Researcher: The target is the catalytic domain of the putative L,D-transpeptidase HI_1667 from Haemophilus influenzae: NGIFVNIPSYKLQYYRDGDLILESRVIVGTNSRRTPVMYSKLSNVVVNPPWNAPIRLINEDLLPKMKADPNYITEHNYSILDNQGNVVDPASIDWESIDNKFPYRVRQAAGDSALGNYKFNMPSSDAIYLHDTPNRGLFNRKNRALSSGCVRVEKSDQLASILLKEAGWTETRKNTVLAS

The starting nanobody, numbered sequentially rather than by an antibody scheme, is: EVQLVESGGGVVQPGRSLRLSCAASGFTSGYYIDHWVRQAPGKGLEWIGNIFTDEPPNYNPSLKSLVTISRDDSTNTLYLQMNSLRAEDTAIYYCARYDEEEEGGQVIVNLDPSWGKGTLVTVSS

Computed backbone of the complex, before any changes:
């Protein structure tokens, strides 16, 4: 069983025993644009994944916004975490003393995260992964190639159902985990 | 060092019953979906059924009146009870286990199951 991702056509194809089982549109990150076709097995599926913001994104994008607007953190469902993984109250932070290097981590909880409902991991050292996206409107845009870092799958729910059913899940169990 | 070992196979007369075992060792996650699968001579794999931690088993509809799957978590052993055996039930019987990890609201499902080596069941007079 394997996944083909065709970068020029923005398509993903899942094969089982040589048969095409699912075809989906994708949004590809800039790091993935240089690979015109890739094939891989999937090593695992994460249902209901949280999202941990990369340090560069925190320092360059999120930190200026958090300093400028005290509601930004709450409006985007961010939690601020210390090095021990404990939640830090944003009101306790001396924002004025922080220059361009945020000493904390930023996370979106499962269910509302930038990764959507599913993450599909591959046995690759390149940290390339397939995932859902909460913003479905991106699949209708010619700019699908502008997403960075990963491959976003339009039919991620169908792909997850296929893979989880192979492992023995029911749709009822999948829906229960997603609602938690 | 995870391992699944099937046992209980052998030669059995038509109409008799047989119980197969699958002993698991080395697994640490605590959440498993276990499957029984068989392969008759010259044929592909046929799914028999599965059992999930703390849930009733699910069966291949064509086999469900003939088989019962159970699991004993205290001994980490999976069972397949087969009744009214027929010559067409001659096959190598395998168990397979999918690991899961659960933390907070997420579930990580390993898509690469562990397999046993199989145990041969021969139904003949």
């Amino acid at each position: 069983n394997g996944i083909f991702v065709n970068i020029p056509s923005y398509k993903l194809q899942y094969y089982r025993d040589g048969d095409l089982i699912l075809e989906s549109r994708v949004i590809v990150g800039t790091n993935s644009r240089r690979t015109p076709v890739m094939y891989s097995k999937l090593s695992n599926v994460v249902v209901n994944p949280p999202w941990n913001a990369p340090i560069r994104l925190i320092n360059e994008d999120l930190l200026p916004k958090m300093k400028a607007d005290p509601n930004y953190i709450t409006e985007h469902n961010y939690s601020i975490l210390d090095n021990q993984g404990n939640v830090v109250d944003p009101a306790s932070i001396d924002w004025e003393s922080i220059d361009n290097k945020f000493p904390y981590r930023v996370r979106q909880a499962a269910g509302d995260s930038a990764l959507g409902n599913y993450k599909f991991n591959m046995p690759s050292s390149d940290a390339i992964y397939l995932h859902d996206t909460p913003n479905r409107g991106l699949f209708n845009r010619k700019n699908r190639a502008l997403s960075s870092g990963c491959v976003r799958v339009e039919k991620s729910d169908q792909l997850a159902s296929i893979l989880l059913k192979e492992a023995g899940w029911t749709e009822t169990r999948k829906n229960t985990v997603l609602a938690s | 060092e995870v391992q699944l070992v099937e046992s209980g196979g052998g030669v059995v007369q038509p109409g008799r019953s047989l119980r197969l075992s699958c002993a698991a060792s080395g697994f640490t996650s605590g959440y498993y979906i276990d499957h029984w699968v068989r392969q008759a001579p010259g044929k592909g794999l046929e799914w028999i059924g599965n059992i999930f931690t703390d849930e009733p088993p699910n069966y291949n509809p064509s086999l469900k009146s003939l088989v019962t799957i159970s699991r004993d978590d205290s001994t980490n052993t999976l069972y397949l009870q087969m009744n009214s055996l027929r010559a067409e039930d001659t096959a190598i019987y395998y168990c397979a286990r999918y690991d899961e990890e659960e933390e907070g609201g997420q579930v990580i499902v390993n898509l690469d199951p562990s397999w046993g080596k199989g145990t041969l069941v021969t139904v003949s007079s």

Where do they meet?

Modeller: The binder's CDR3 runs along the target strand S43 to V47, pairing backbones through V107, V109 and L111. Its side chains, with others from CDR1 and CDR2, also meet the target's helices and loop from L163 to V177. All structures and binding effects here come from a computer model's assessment of the interface, not from measurement.

Researcher: What does P56G do in CDR2?

Modeller: It leaves predicted binding about the same. Neither proline nor glycine makes lasting contact with the target, and the starting sequence remains the working design, against which each mutant is judged.

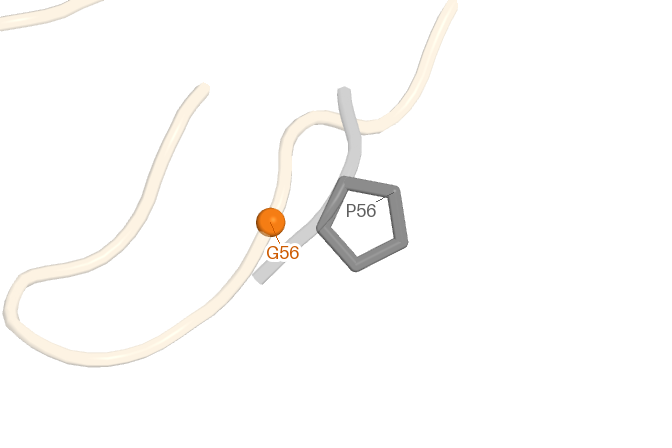
P56G, with the old side chain gray and the new orange; target residues are blue in close-ups, but none is near enough here. The close-ups each come from a single predicted structure, whose polar contacts are dashed; the text counts only contacts that most of the models share.

Researcher: And I33V together with F52H?

Modeller: This mutant is predicted to bind better and becomes the working design. In CDR1, the smaller V33 keeps target G168 but lets go of A167. In CDR2, H52 rests against target R173 as phenylalanine did, adding a hydrogen bond to it and contact with W169. Binder E55 also gains a salt bridge to R173. Since the substitutions come together, neither can take the credit alone.

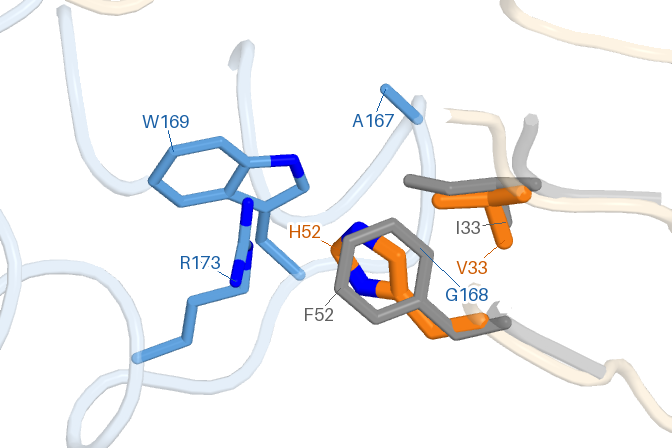
I33V and F52H with target A167, G168, W169 and R173.

Researcher: What about V109W with L111S?

Modeller: The pair comes out far behind in the prediction and is dropped. V109 lay against target L164 and W169, and L111 against L42 to V45 and L163, but now the binder cannot be placed reliably. Tryptophan may crowd one site, serine may strip nonpolar contact from the other, or both.

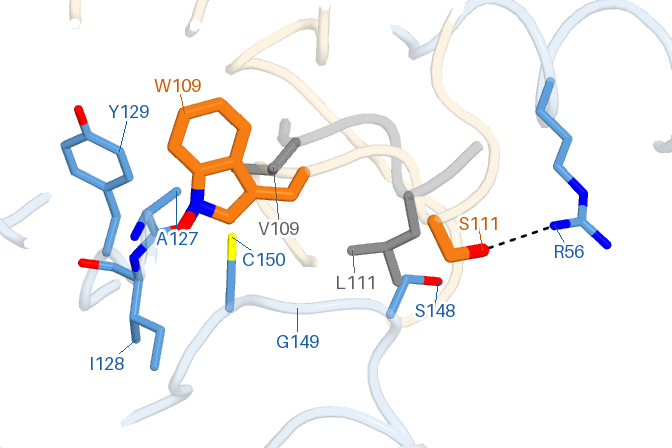
V109W and L111S, with the old binder overlaid on the new pose, near target R56, Y129 and C150.

Researcher: How does V109M fare?

Modeller: It is computed to be unfavorable, so valine stays. Methionine keeps the backbone bond to target V45 and adds A167 to valine's contacts. However, binder Y98 loses its hydrogen bond to target E166, and binder E100 loses hold of W169. The longer side chain may displace its neighbours.

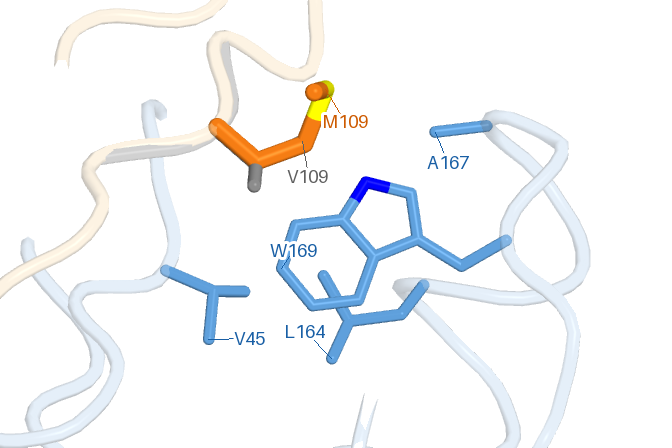
V109M with target V45, L164, A167 and W169.

Researcher: And V109L?

Modeller: The prediction is about level, and valine is retained. Leucine preserves the backbone bond and contact with target L164, trading W169 for packing against V45 and A167. Binder Y98 again loses its hydrogen bond, so gains and losses may cancel.

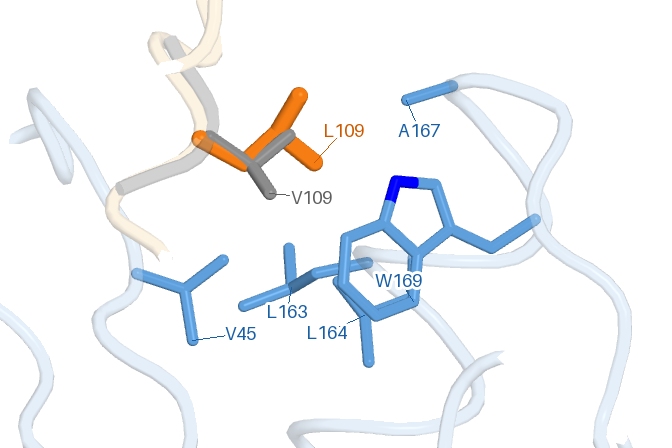
V109L with target V45, L163, L164, A167 and W169.

Researcher: What happens with E102P in CDR3?

Modeller: It comes out ahead in the prediction and joins the working design. Neither residue holds a contact with the target, so contacts don't explain the gain. Proline restricts the backbone and might steady the loop in its bound shape.

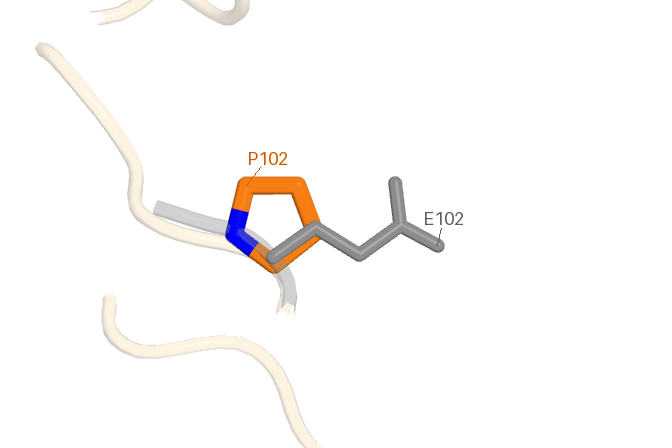
E102P, with no target residue close enough to draw.

Researcher: What about Q106R?

Modeller: That mutant is predicted to bind worse and is set aside. Glutamine lies across target V46 and P50, whereas arginine leaves both for N48. Its length or positive charge may suit that surface poorly.

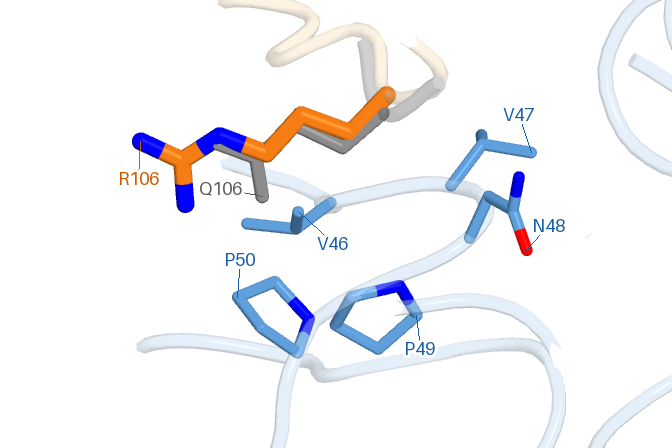
Q106R with target V46 through P50.

Researcher: And E100G combined with D112F?

Modeller: Together they are computed to be unfavorable, and neither is kept. Glycine gives up E100's packing and hydrogen bond with target W169 and its salt bridge to R173. Where D112 only grazed target S43, phenylalanine meets K41, S43 and P123. Binder G30 and Y31 gain backbone bonds to R173, while H35 and H52 lose their hydrogen bonds. The lost polar network may outweigh the new contacts, but the substitutions' effects cannot be separated.

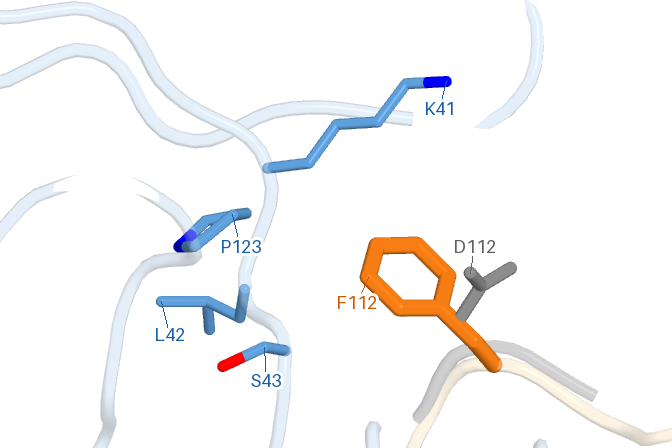
D112F with target K41, L42, S43 and P123.

Researcher: What does V109I do?

Modeller: It falls behind in the prediction, leaving valine in place. Isoleucine keeps valine's contacts and adds packing against target V45, while binder H52 switches its hydrogen bond from target R173 to the G168 backbone. Since the equally large leucine is tolerated, shape probably matters as well as size.

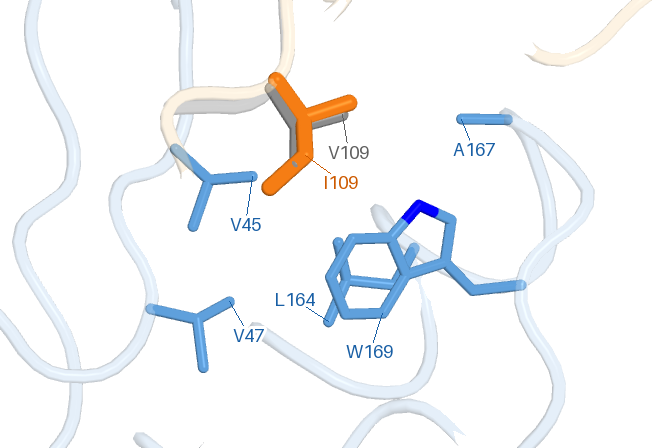
V109I with target V45, V47, L164, A167 and W169.

Researcher: How about Q106E?

Modeller: Predicted binding hardly moves, so glutamine stays. Glutamate has nearly the same shape and covers the same target residues, V46 and P50. Set beside arginine, this suggests that preserving the fit matters more than keeping the position neutral.

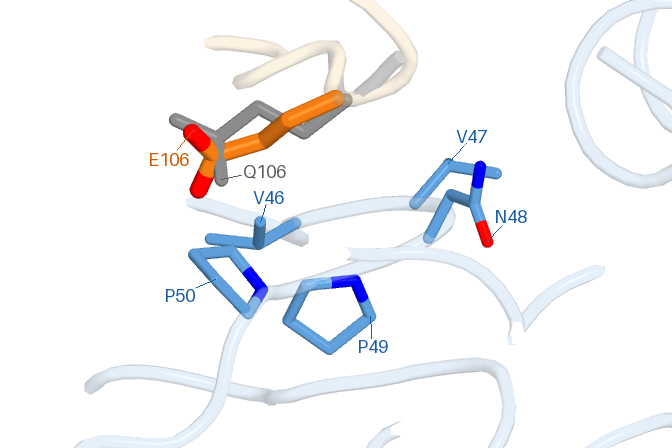
Q106E with target V46 through P50.

Researcher: And L111Q?

Modeller: The substitution is computed to be unfavorable and is discarded. Glutamine retains the backbone bond to target S43 and the contacts from L42 to V45, but loses L163. A polar amide is probably a poor replacement for leucine against that nonpolar helix residue.

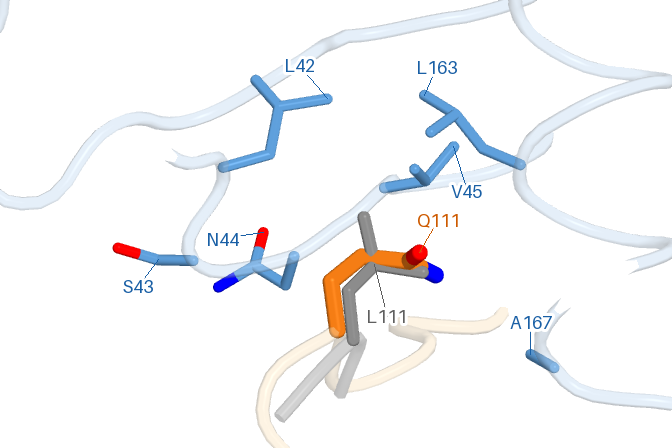
L111Q with target L42 through V45, L163 and A167.

Researcher: What comes of G105M?

Modeller: The mutant is predicted to bind worse, so glycine remains. Methionine keeps the backbone bond to target N48 and reaches target A110 and S180. Yet binder Q106 slips off target P50, and binder L111 off target L42, suggesting that making room for a side chain shifts the loop.

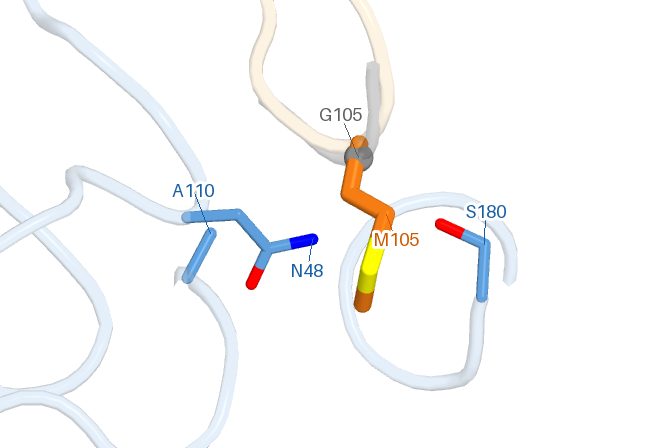
G105M with target N48, A110 and S180.

Researcher: What about V107D?

Modeller: It is predicted to bind far worse and is not kept. Valine paired backbones with target V47 and nestled against W169 and V177; with aspartate, no dependable bound arrangement emerges. The likely cause is the cost of taking a charge out of water and into a nonpolar site.

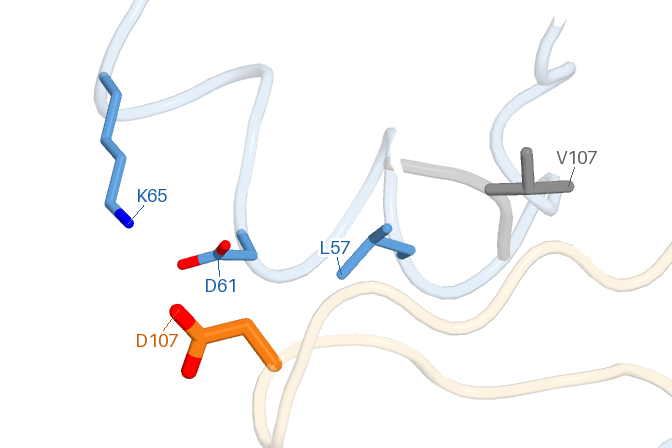
V107D, with the old binder overlaid on the new pose, near target L57, D61 and K65.

Researcher: And Y31S in CDR1?

Modeller: This one comes out slightly ahead in the prediction and is carried forward. Tyrosine had no persistent target contact, and serine only brushes target R173, so the contacts offer little explanation for the small gain.

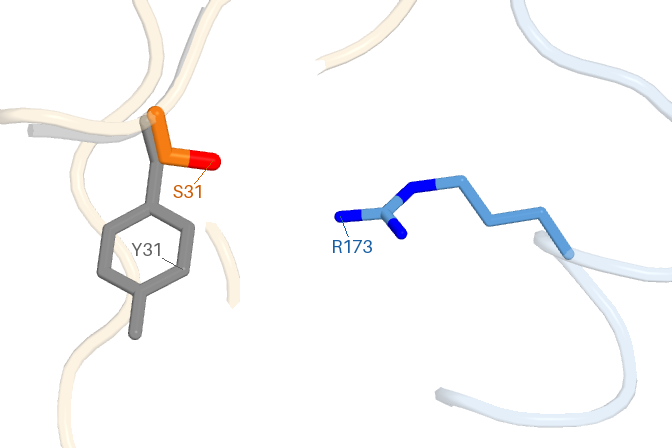
Y31S with target R173.

Researcher: What does G30D do next door?

Modeller: It is computed to be roughly neutral and is left out. Neither residue engages the target. Elsewhere, binder D112 gains a salt bridge to target K41, while binder V33 and E100 lose packing against G168 and W169, respectively.

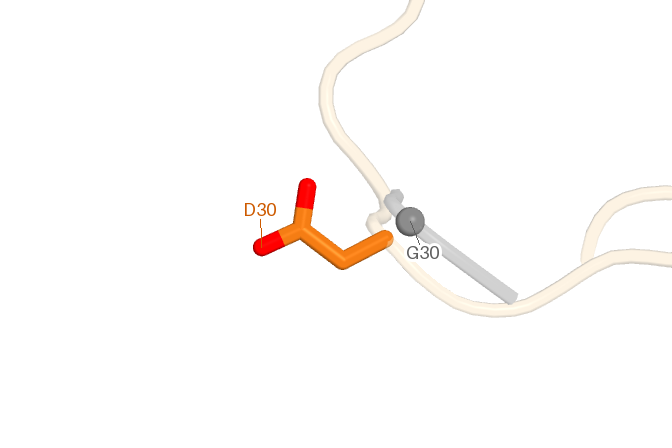
G30D, with no target residue close enough to draw.

Researcher: How does the binder's N110T fare?

Modeller: It ties, roughly, in the prediction, and asparagine stays. Both side chains merely skim target S43 and N44, which may be why the exchange matters little, although binder V33 and Q106 lose some packing.

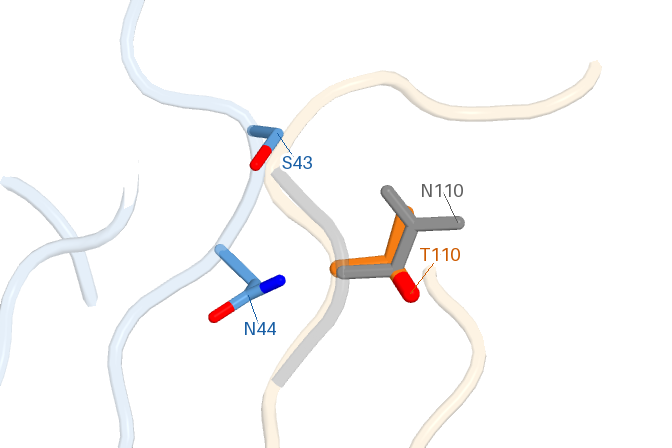
N110T with target S43 and N44.

Researcher: And Y98H?

Modeller: Histidine comes out behind in the prediction, so tyrosine is kept. It still touches target A167 but lacks tyrosine's hydrogen bond to the E166 backbone, plausibly because it is shorter. V109L lost that bond without a clear penalty, so other losses may contribute, such as binder V33's contact with G168 and binder G105's bond to target S180.

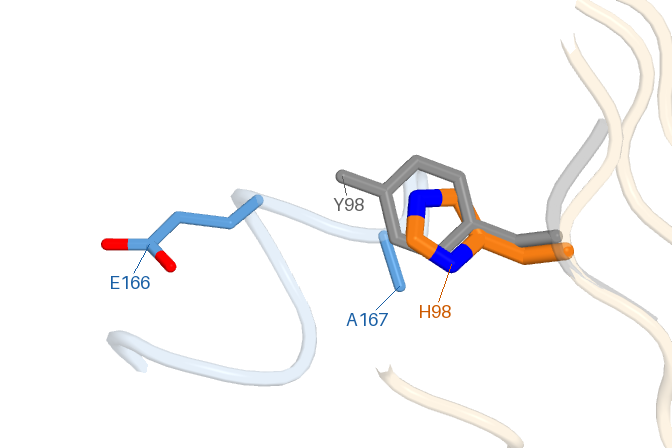
Y98H with target E166 and A167.

Researcher: What about H52F, restoring the original residue?

Modeller: Predicted binding is about unchanged, and histidine stays. Phenylalanine lies against target G168, W169 and R173 without histidine's hydrogen bond, and binder E100 loses its salt bridge. Either ring seems to serve. That hints that I33V mattered in the earlier pair, though the surrounding sequence has since changed.

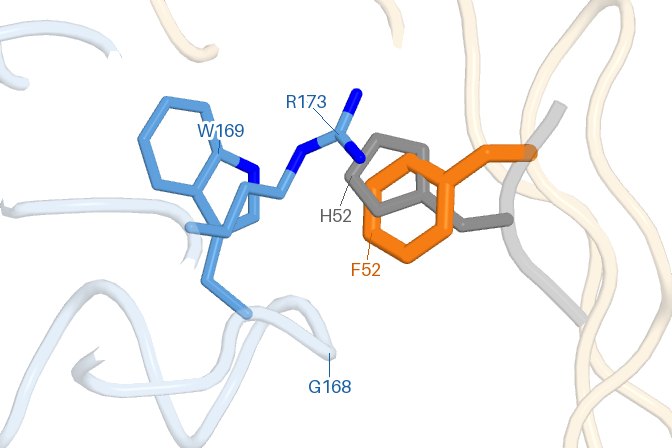
H52F with target G168, W169 and R173.

Researcher: Which design is best overall?

Modeller: The one carrying Y31S, I33V, F52H and E102P. It is predicted to bind far better than the start, with moderate confidence in the modelled interface: EVQLVESGGGVVQPGRSLRLSCAASGFTSGSYVDHWVRQAPGKGLEWIGNIHTDEPPNYNPSLKSLVTISRDDSTNTLYLQMNSLRAEDTAIYYCARYDEEPEGGQVIVNLDPSWGKGTLVTVSS

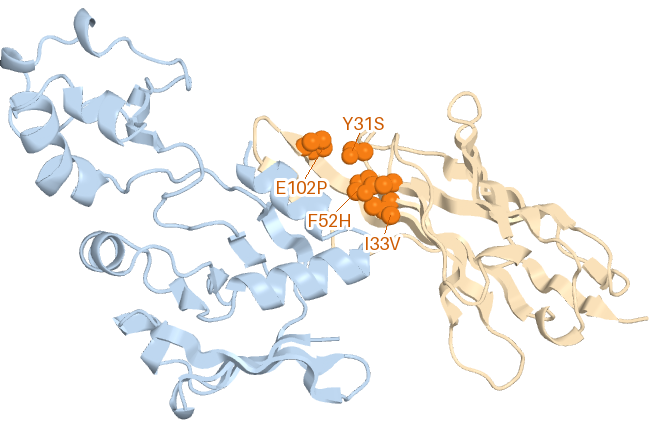
The final complex, with the target pale blue, the binder pale orange and side chains that differ from the start as orange spheres.

Researcher: So what does this target want from a binder?

Modeller: The predictions favor a CDR3 that pairs backbones with target S43, V45 and V47 while laying nonpolar side chains against the neighbouring helices and W169. In the binder, that means valine at 107, valine or leucine at 109 and leucine at 111, with glycine at 105 and glutamine or glutamate at 106.

Around target E166 to R173, they favor keeping binder Y98 and probably E100, with histidine or phenylalanine at 52 alongside V33. Proline at 102 and, slightly, serine at 31 are favored despite having little or no contact.

They argue against aspartate at 107, a polar residue at 111, methionine or isoleucine at 109, arginine at 106 and bulk at 105. Added contacts tend not to pay in these predictions when they disturb the ones already there.